# Fitting a nanobody to a mixed greasy and polar helical face

## The problem the site poses

The target is the IIA subunit of a mannose/fructose/sorbose-family PTS system from Bacillaceae, part of a bacterial machinery that takes up sugars and phosphorylates them. The binder is a nanobody, a single antibody domain that reaches its target mainly through three loops, CDR1, CDR2 and CDR3. Structures and binding outcomes here are all computed, not measured, so experiments could disagree with them.

Target sequence: MLEFKNLKGVGIEMKAIVVTTHGTLCKGLLETAEMMVGHLENTFSLSLDGEGITKFSESMDKLITDLKNNYDEILILCDLKGGSPYNESMKHFLLNQDVVKVVAGVNLPMFVEVYIQLQSVSLDELHKLAIETGQQSISN

Starting nanobody: QVQLVESGGALVQPGGSLRLSCAASGFTSNFYAMRWYRQAPGKEREWVAGMGAILGIPSYEDSVKGRFTISRDDARNTVYLQMNSLKPEDTAVYYCNVLFRRDYWGQGTQVTVSS

In silico complex, binder last:
Amino acid sequence: MLEFKNLKGVGIEMKAIVVTTHGTLCKGLLETAEMMVGHLENTFSLSLDGEGITKFSESMDKLITDLKNNYDEILILCDLKGGSPYNESMKHFLLNQDVVKVVAGVNLPMFVEVYIQLQSVSLDELHKLAIETGQQSISN
Amino acid sequence: QVQLVESGGALVQPGGSLRLSCAASGFTSNFYAMRWYRQAPGKEREWVAGMGAILGIPSYEDSVKGRFTISRDDARNTVYLQMNSLKPEDTAVYYCNVLFRRDYWGQGTQVTVSS
């Protein structure tokens, strides 16, 4: 296959996805996505569990710090707006608004579409894509 | 391995129509985004139309809206670009692009609209 070296209009920043939720929802979502698309690269999860919000906050800070060593940009998908995973993620967004974006209300179509396009579009486009796909996938 | 085979490029008169096809093979799932790009002589490659991986919702660059239609036949793993009301400025090499973790590109098919 001949690769084209001079592609334009596509974000080339290396991006990671973090899925963070109350309980193991994030793990179940990623397991289901693996059934659909195979082994997941550049994807991470963090569950808020019974160890409490302080441990969760410390784990989120460490995760984001470690990811910044290997990734230029981070998209965080959360279960519930206003919940602790969302609020902790928003702290990182507010500190680095051009590096971190946050979406609440994750569902399986939202994750898979974002994952497929992760490295081929800008972070801003990816953020819009996540919201649009998540909303449009909800139907009767 | 992933292979993309484009077809349908031709010489047509202004106002004419063409249908481009892109047959995709070698994917381990049905979840991949499909896009069409074009590159006119001396210009940069530009996005023309796209179709997301999950819902298959089409999107179009403004200059082709209403004239071009992207569609997909999952049974044949083929994406189409129906091009109507062709104009000389549509002259370009058209590239199929499939996105599944990374970009895959076809070799291109020439469309020439000559007045």

Residues are numbered sequentially along each chain as shown. The site is awkward because its chemistry is mixed. The target's M36, V37, P109, V112 and I116 offer greasy surface, but E113, Q117, S120, E132 and Q136 lie among them. A binder must cover the first group without stranding the polar groups of the second. In the starting design, CDR2 residues A53, I54, L55 and I57 lie along the helices, F100 of CDR3 covers V37 and I116, and R101 and D103 make polar contacts nearby.

## The CDR2 tip and the CDR3 aromatic

Round 1 makes the substitution I54L, in CDR2. It is predicted to impair binding. In the parent, I54 nestles against the target's P109, V112 and E113, while its backbone hydrogen-bonds to E113. The model finds no settled position for L54. Leucine and isoleucine are equal in size and similarly greasy, so neither property explains the loss, and the contacts leave the cause open. The parent stays.

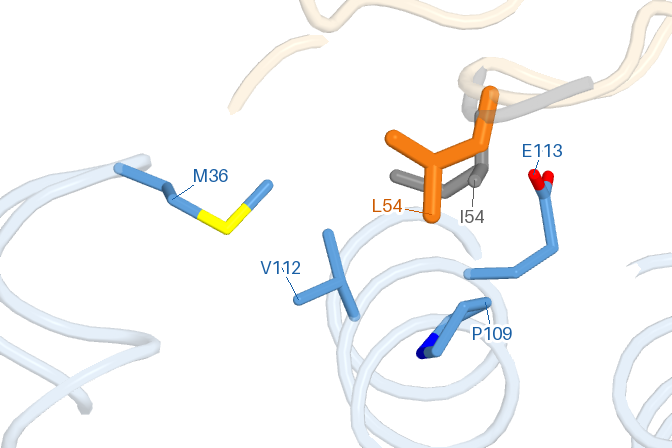
Close-up of I54L, with the old side chain in gray, the new one in orange and the target's M36, P109, V112 and E113 in blue. In every panel, a dashed line is a polar contact in that particular model; the description keeps to bonds found in a majority of the models.

Round 2 turns to CDR3 with F100G. The variant is less likely to bind, by the model. F100 covers the target's V37 and I116 with an aromatic ring; glycine has no side chain to do so, and its placement is uncertain. The likely reason is lost greasy contact. The parent is unchanged.

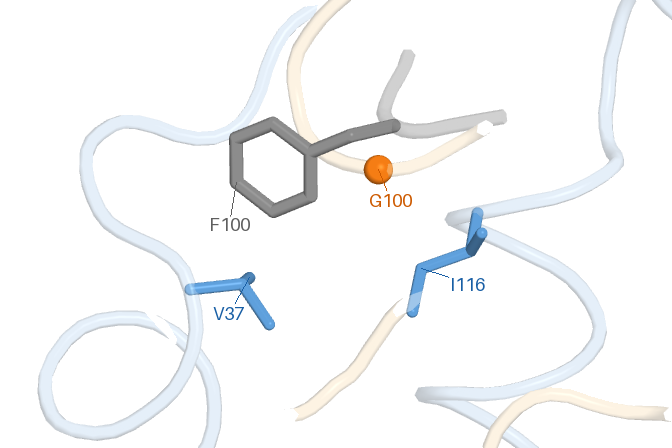
Close-up of F100G beside the target's V37 and I116.

Round 3 returns to CDR2 with L55I, and predicted binding stays about the same. L55 rests on the target's Q136 and S137; I55 keeps both and adds T133. Elsewhere, L99 and D103 lose contacts with S120, and R101 loses its packing against Y115. The two side chains match in size and greasiness, which may be why little changes. The parent is kept.

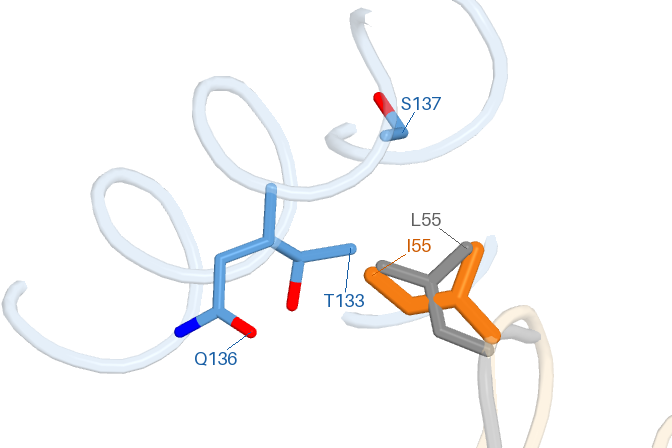
Close-up of L55I beside the target's T133, Q136 and S137.

## CDR1 and CDR2 across the greasy patch

Round 4 combines F31Y in CDR1 with I54V in CDR2. The double variant is predicted to improve binding and becomes the new parent. Y31 still covers the target's M36 and V37, as F31 did. V54 keeps I54's contacts with P109, V112 and E113, including the backbone hydrogen bond. Tyrosine adds a hydroxyl and valine is slightly smaller, but the listed contacts do not change, so they neither explain the gain nor show which substitution matters.

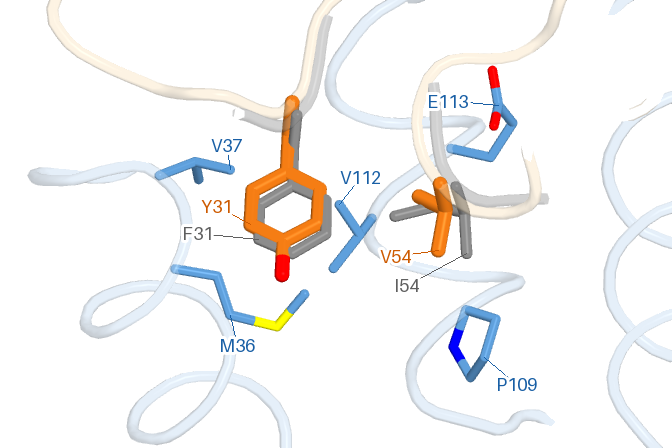
Close-up of I54V and F31Y with the target's M36, V37, P109, V112 and E113.

Round 5 pairs L55F in CDR2 with D103F in CDR3, and the result is expected to be a weaker binder. F55 keeps L55's neighbors, T133, Q136 and S137, and also reaches P109. D103 gives up its hydrogen bond to the target's S120, and F103 lies against L7 and S120 instead. The whole pose shifts: R35 gains a hydrogen bond to S120, but Y31 loses V37 and L99 loses S120. Swapping a charged side chain for a greasy one beside a serine may contribute, though the pair cannot be separated. The parent stands.

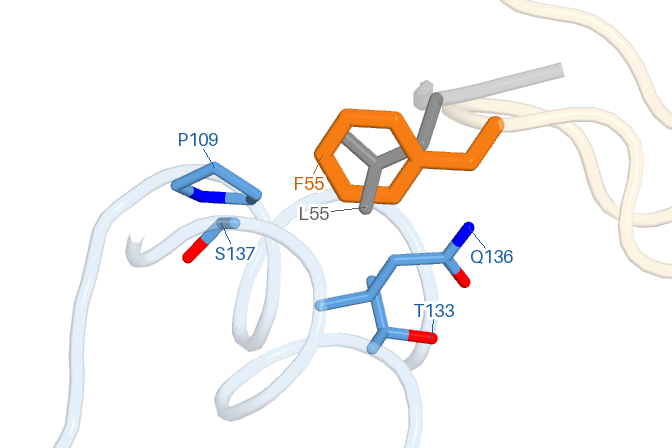
Close-up of L55F with the target's P109, T133, Q136 and S137.

## Along CDR2

Round 6 makes S59Y, at the far end of CDR2. By the model, the variant is about as likely to bind as the parent. The S59 side chain hydrogen-bonds to the backbone of the target's L2. Y59 instead lies against L2, L129 and E132 and hydrogen-bonds to E132. R35 gains a hydrogen bond to S120 while D103 loses its own, and framework residues Y37 and W47 pick up F4 and L2. Gains and losses may roughly cancel. The parent is retained.

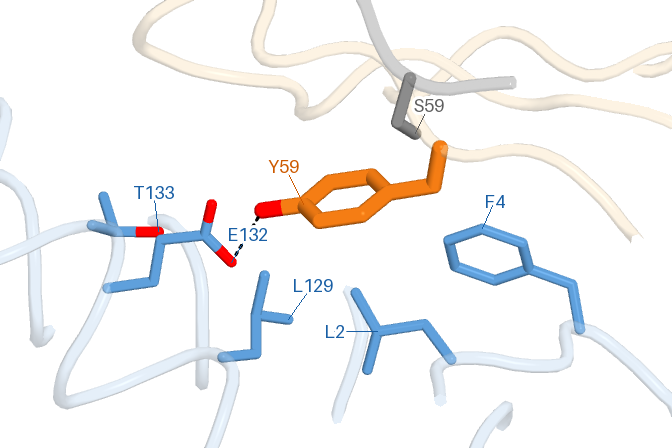
Close-up of S59Y with the target's L2, F4, L129, E132 and T133.

Round 7 tests A53L. This is predicted to impair binding severely. A53 is small, touches the target's I116 and hydrogen-bonds to E113 through its backbone. L53 has no reliable modelled position. Leucine's extra bulk probably does not fit here, even though it is greasy and I116 is too. The parent remains.

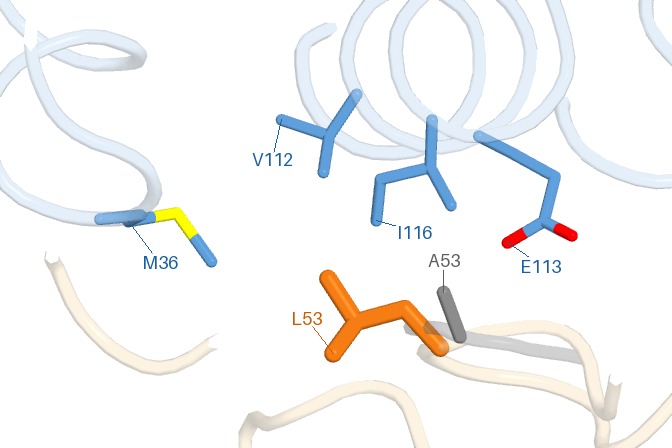
Close-up of A53L with the target's M36, V112, E113 and I116.

Round 8 joins G52H to V54T, both in CDR2, and the variant is less likely to bind, by the model. H52 now leans on the target's E113, which G52 only grazed. T54 keeps the backbone hydrogen bond to E113 and adds one from its side chain, but loses contact with P109. Threonine's greater polarity may suit this greasy spot less well, though H52 could equally be at fault. The parent carries on.

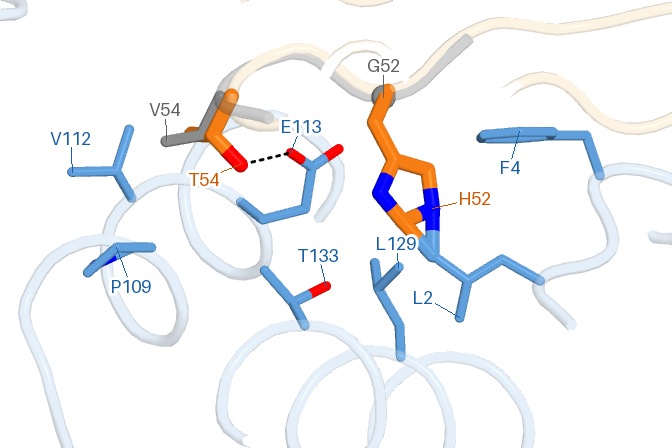
Close-up of V54T and G52H with the target's L2, F4, P109, V112, E113, L129 and T133.

Round 9 brings S59Y back, now with P58T. The pair is expected to be a stronger binder and becomes the parent. Y59 lies against the target's L129 and E132, in place of S59's hydrogen bond to the L2 backbone, while Y37 and W105 reach N6. Position 58 has no steady target contact before or after. Since S59Y alone left the prediction level, the gain appears only with T58 present, but the contacts do not show how T58 helps.

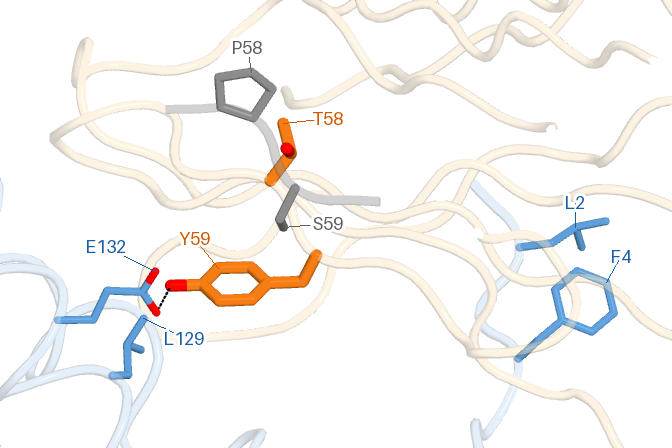
Close-up of S59Y and P58T with the target's L2, F4, L129 and E132.

Round 10 makes I57H, and the model expects a much weaker binder. I57 rests on the target's E132 and Q136. H57 keeps Q136, adding a hydrogen bond to it, but loses E132; W105 also loses N6. A more polar side chain probably gives up greasy contact that the new hydrogen bond does not repay. The parent is unchanged.

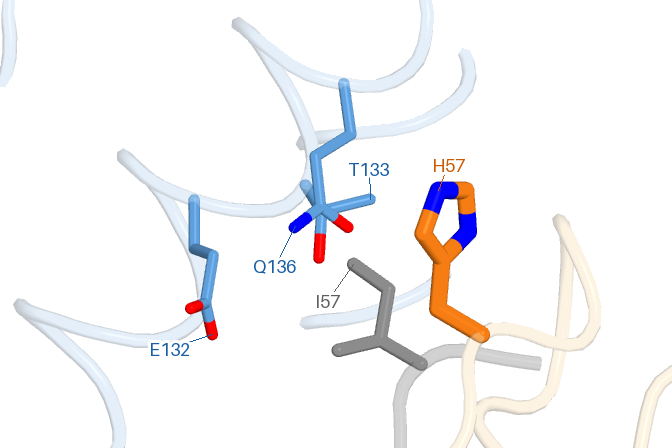
Close-up of I57H with the target's E132, T133 and Q136.

## Around I116 and Q117

Round 11 puts a large aromatic into CDR3 with L99W. Binding is predicted to be impaired by a wide margin. L99 sits against the target's I116, Q117 and S120; W99 only brushes Y115 and I116. A33, Y59 and F100 each lose a contact too. Tryptophan is probably too big for this spot. The parent holds.

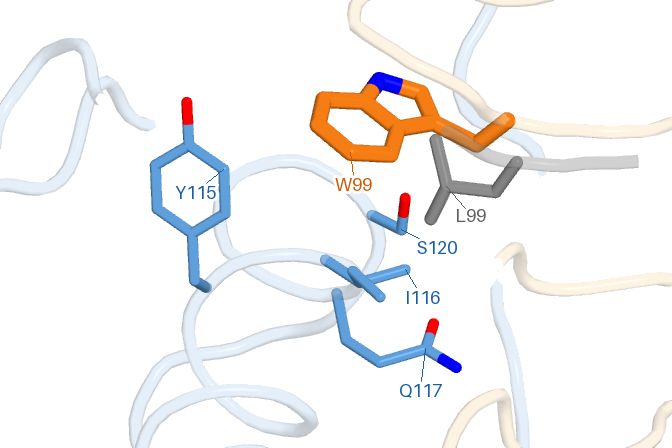
Close-up of L99W with the target's Y115, I116, Q117 and S120.

Round 12 combines Y32I in CDR1 with G52N in CDR2, and the variant is far less likely to bind, by the model. In the parent, Y32 makes slight contact with the target's I116, and G52 with E113 and Q117. Neither replacement settles into a dependable position. Asparagine adds bulk where glycine had none, and isoleucine lacks tyrosine's ring and hydroxyl; either could matter. The parent stays in place.

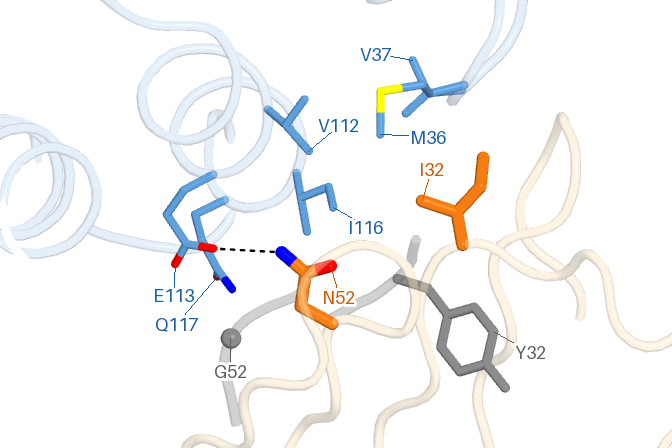
Close-up of Y32I and G52N with the target's M36, V37, V112, E113, I116 and Q117.

Round 13 revisits CDR3 with L99V. It is predicted to improve binding greatly, and it becomes the parent. V99 still touches the target's Q117 and S120 but gives up I116, while R35 gains a hydrogen bond to S120 and W105 loses N6. The smaller side chain may simply fit better, in keeping with the poor prediction for tryptophan here.

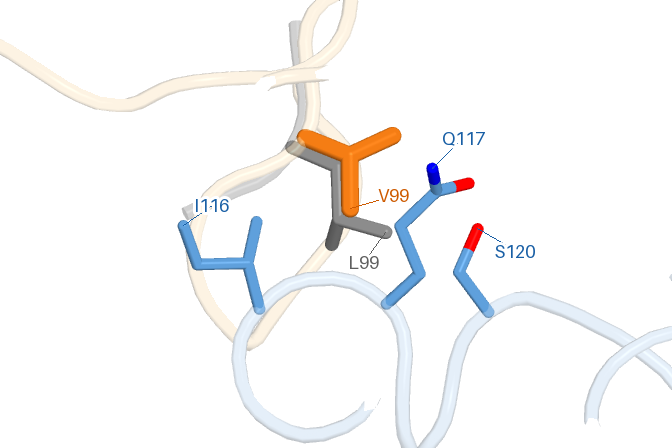
Close-up of L99V with the target's I116, Q117 and S120.

## The polar partners: E41, E113 and S120

Round 14 pairs V54I with R101G, and the result is expected to be a weaker binder. I54 keeps the target's P109 and V112 and the backbone hydrogen bond to E113, but loses its packing against E113. R101 had a salt bridge with E41 and hydrogen bonds to Y115 and the backbone of H39; G101 keeps only a backbone-to-backbone hydrogen bond with I116. Losing arginine's positive charge near E41 is a plausible cost, though the pair hides each share. The parent stays.

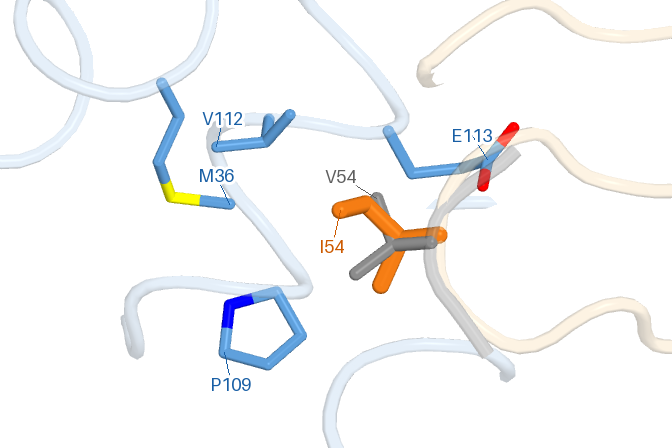
Close-up of V54I with the target's M36, P109, V112 and E113.

Round 15 substitutes R35I in CDR1 and F100S in CDR3. Together they are predicted to impair binding badly. R35 lies against the target's F4 and hydrogen-bonds to Q117 and S120; I35 grazes Q117, S120 and V121. S100 hardly meets I116 and loses V37. The pose shifts, so other contacts are rearranged as well. Isoleucine cannot replace arginine's hydrogen bonds, and serine is a small, polar stand-in for a greasy ring. The parent is kept.

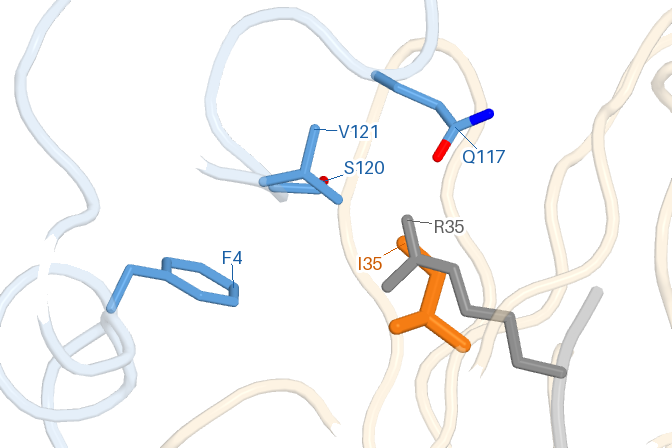
Close-up of R35I with the target's F4, Q117, S120 and V121.

Round 16 makes A53K, and the variant is far less likely to bind, by the model. A53 again offers its backbone hydrogen bond to the target's E113 and a light touch on I116, whereas K53 cannot be placed with confidence. Lysine's positive charge might have suited E113, so its length is the likelier problem. The parent stands.

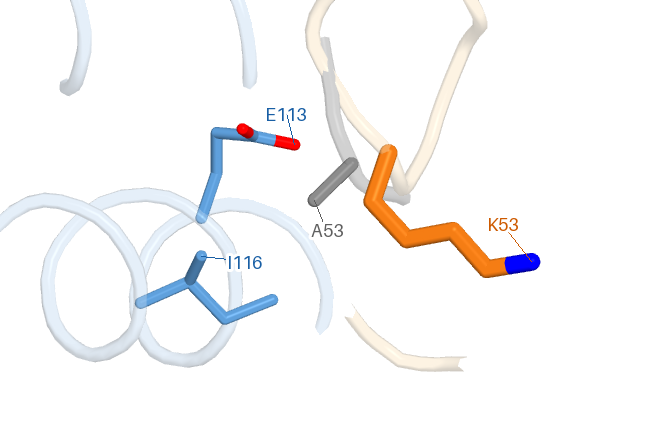
Close-up of A53K with the target's E113 and I116.

## What this target wants from a binder

The best design overall is the parent from round 13, which carries F31Y, I54V, P58T, S59Y and L99V. It is predicted to bind far better than the starting nanobody.

Final nanobody: QVQLVESGGALVQPGGSLRLSCAASGFTSNYYAMRWYRQAPGKEREWVAGMGAVLGITYYEDSVKGRFTISRDDARNTVYLQMNSLKPEDTAVYYCNVVFRRDYWGQGTQVTVSS

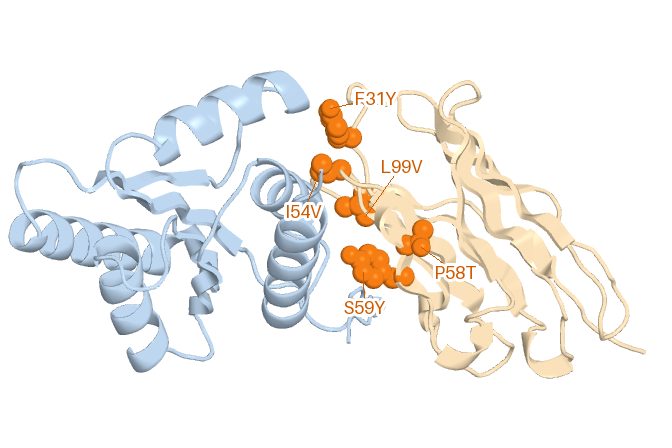
The whole final complex, with the target in pale blue, the binder in pale orange and the changed side chains F31Y, I54V, P58T, S59Y and L99V as orange spheres.

The predictions favor close-fitting greasy side chains at the center. Position 53 wants to stay small: leucine and lysine, each tried alone, both fare far worse than alanine. Position 99 favors valine over leucine, and leucine over tryptophan. Position 54 sits in the best design as valine. Leucine does worse there than isoleucine, while the cases for valine over isoleucine or threonine rest on paired substitutions.

Position 100 wants its aromatic ring over V37 and I116, and position 57 a greasy side chain rather than histidine. Position 55 accepts leucine or isoleucine equally; phenylalanine was tried only alongside D103F. Tyrosine serves at 31 and 59, but its benefit at 31 was never isolated, and at 59 it appears only together with T58.

Around this core, the polar partners deserve respect. R101 answers E41, while R35 and D103 reach S120. Replacing any of them coincides with weaker predicted binding, though always in company with another change. The same doubt covers G52 and Y32. What the predictions advise against most clearly is added bulk at 53, a large aromatic at 99, and the loss of greasy contact at 57 and 100.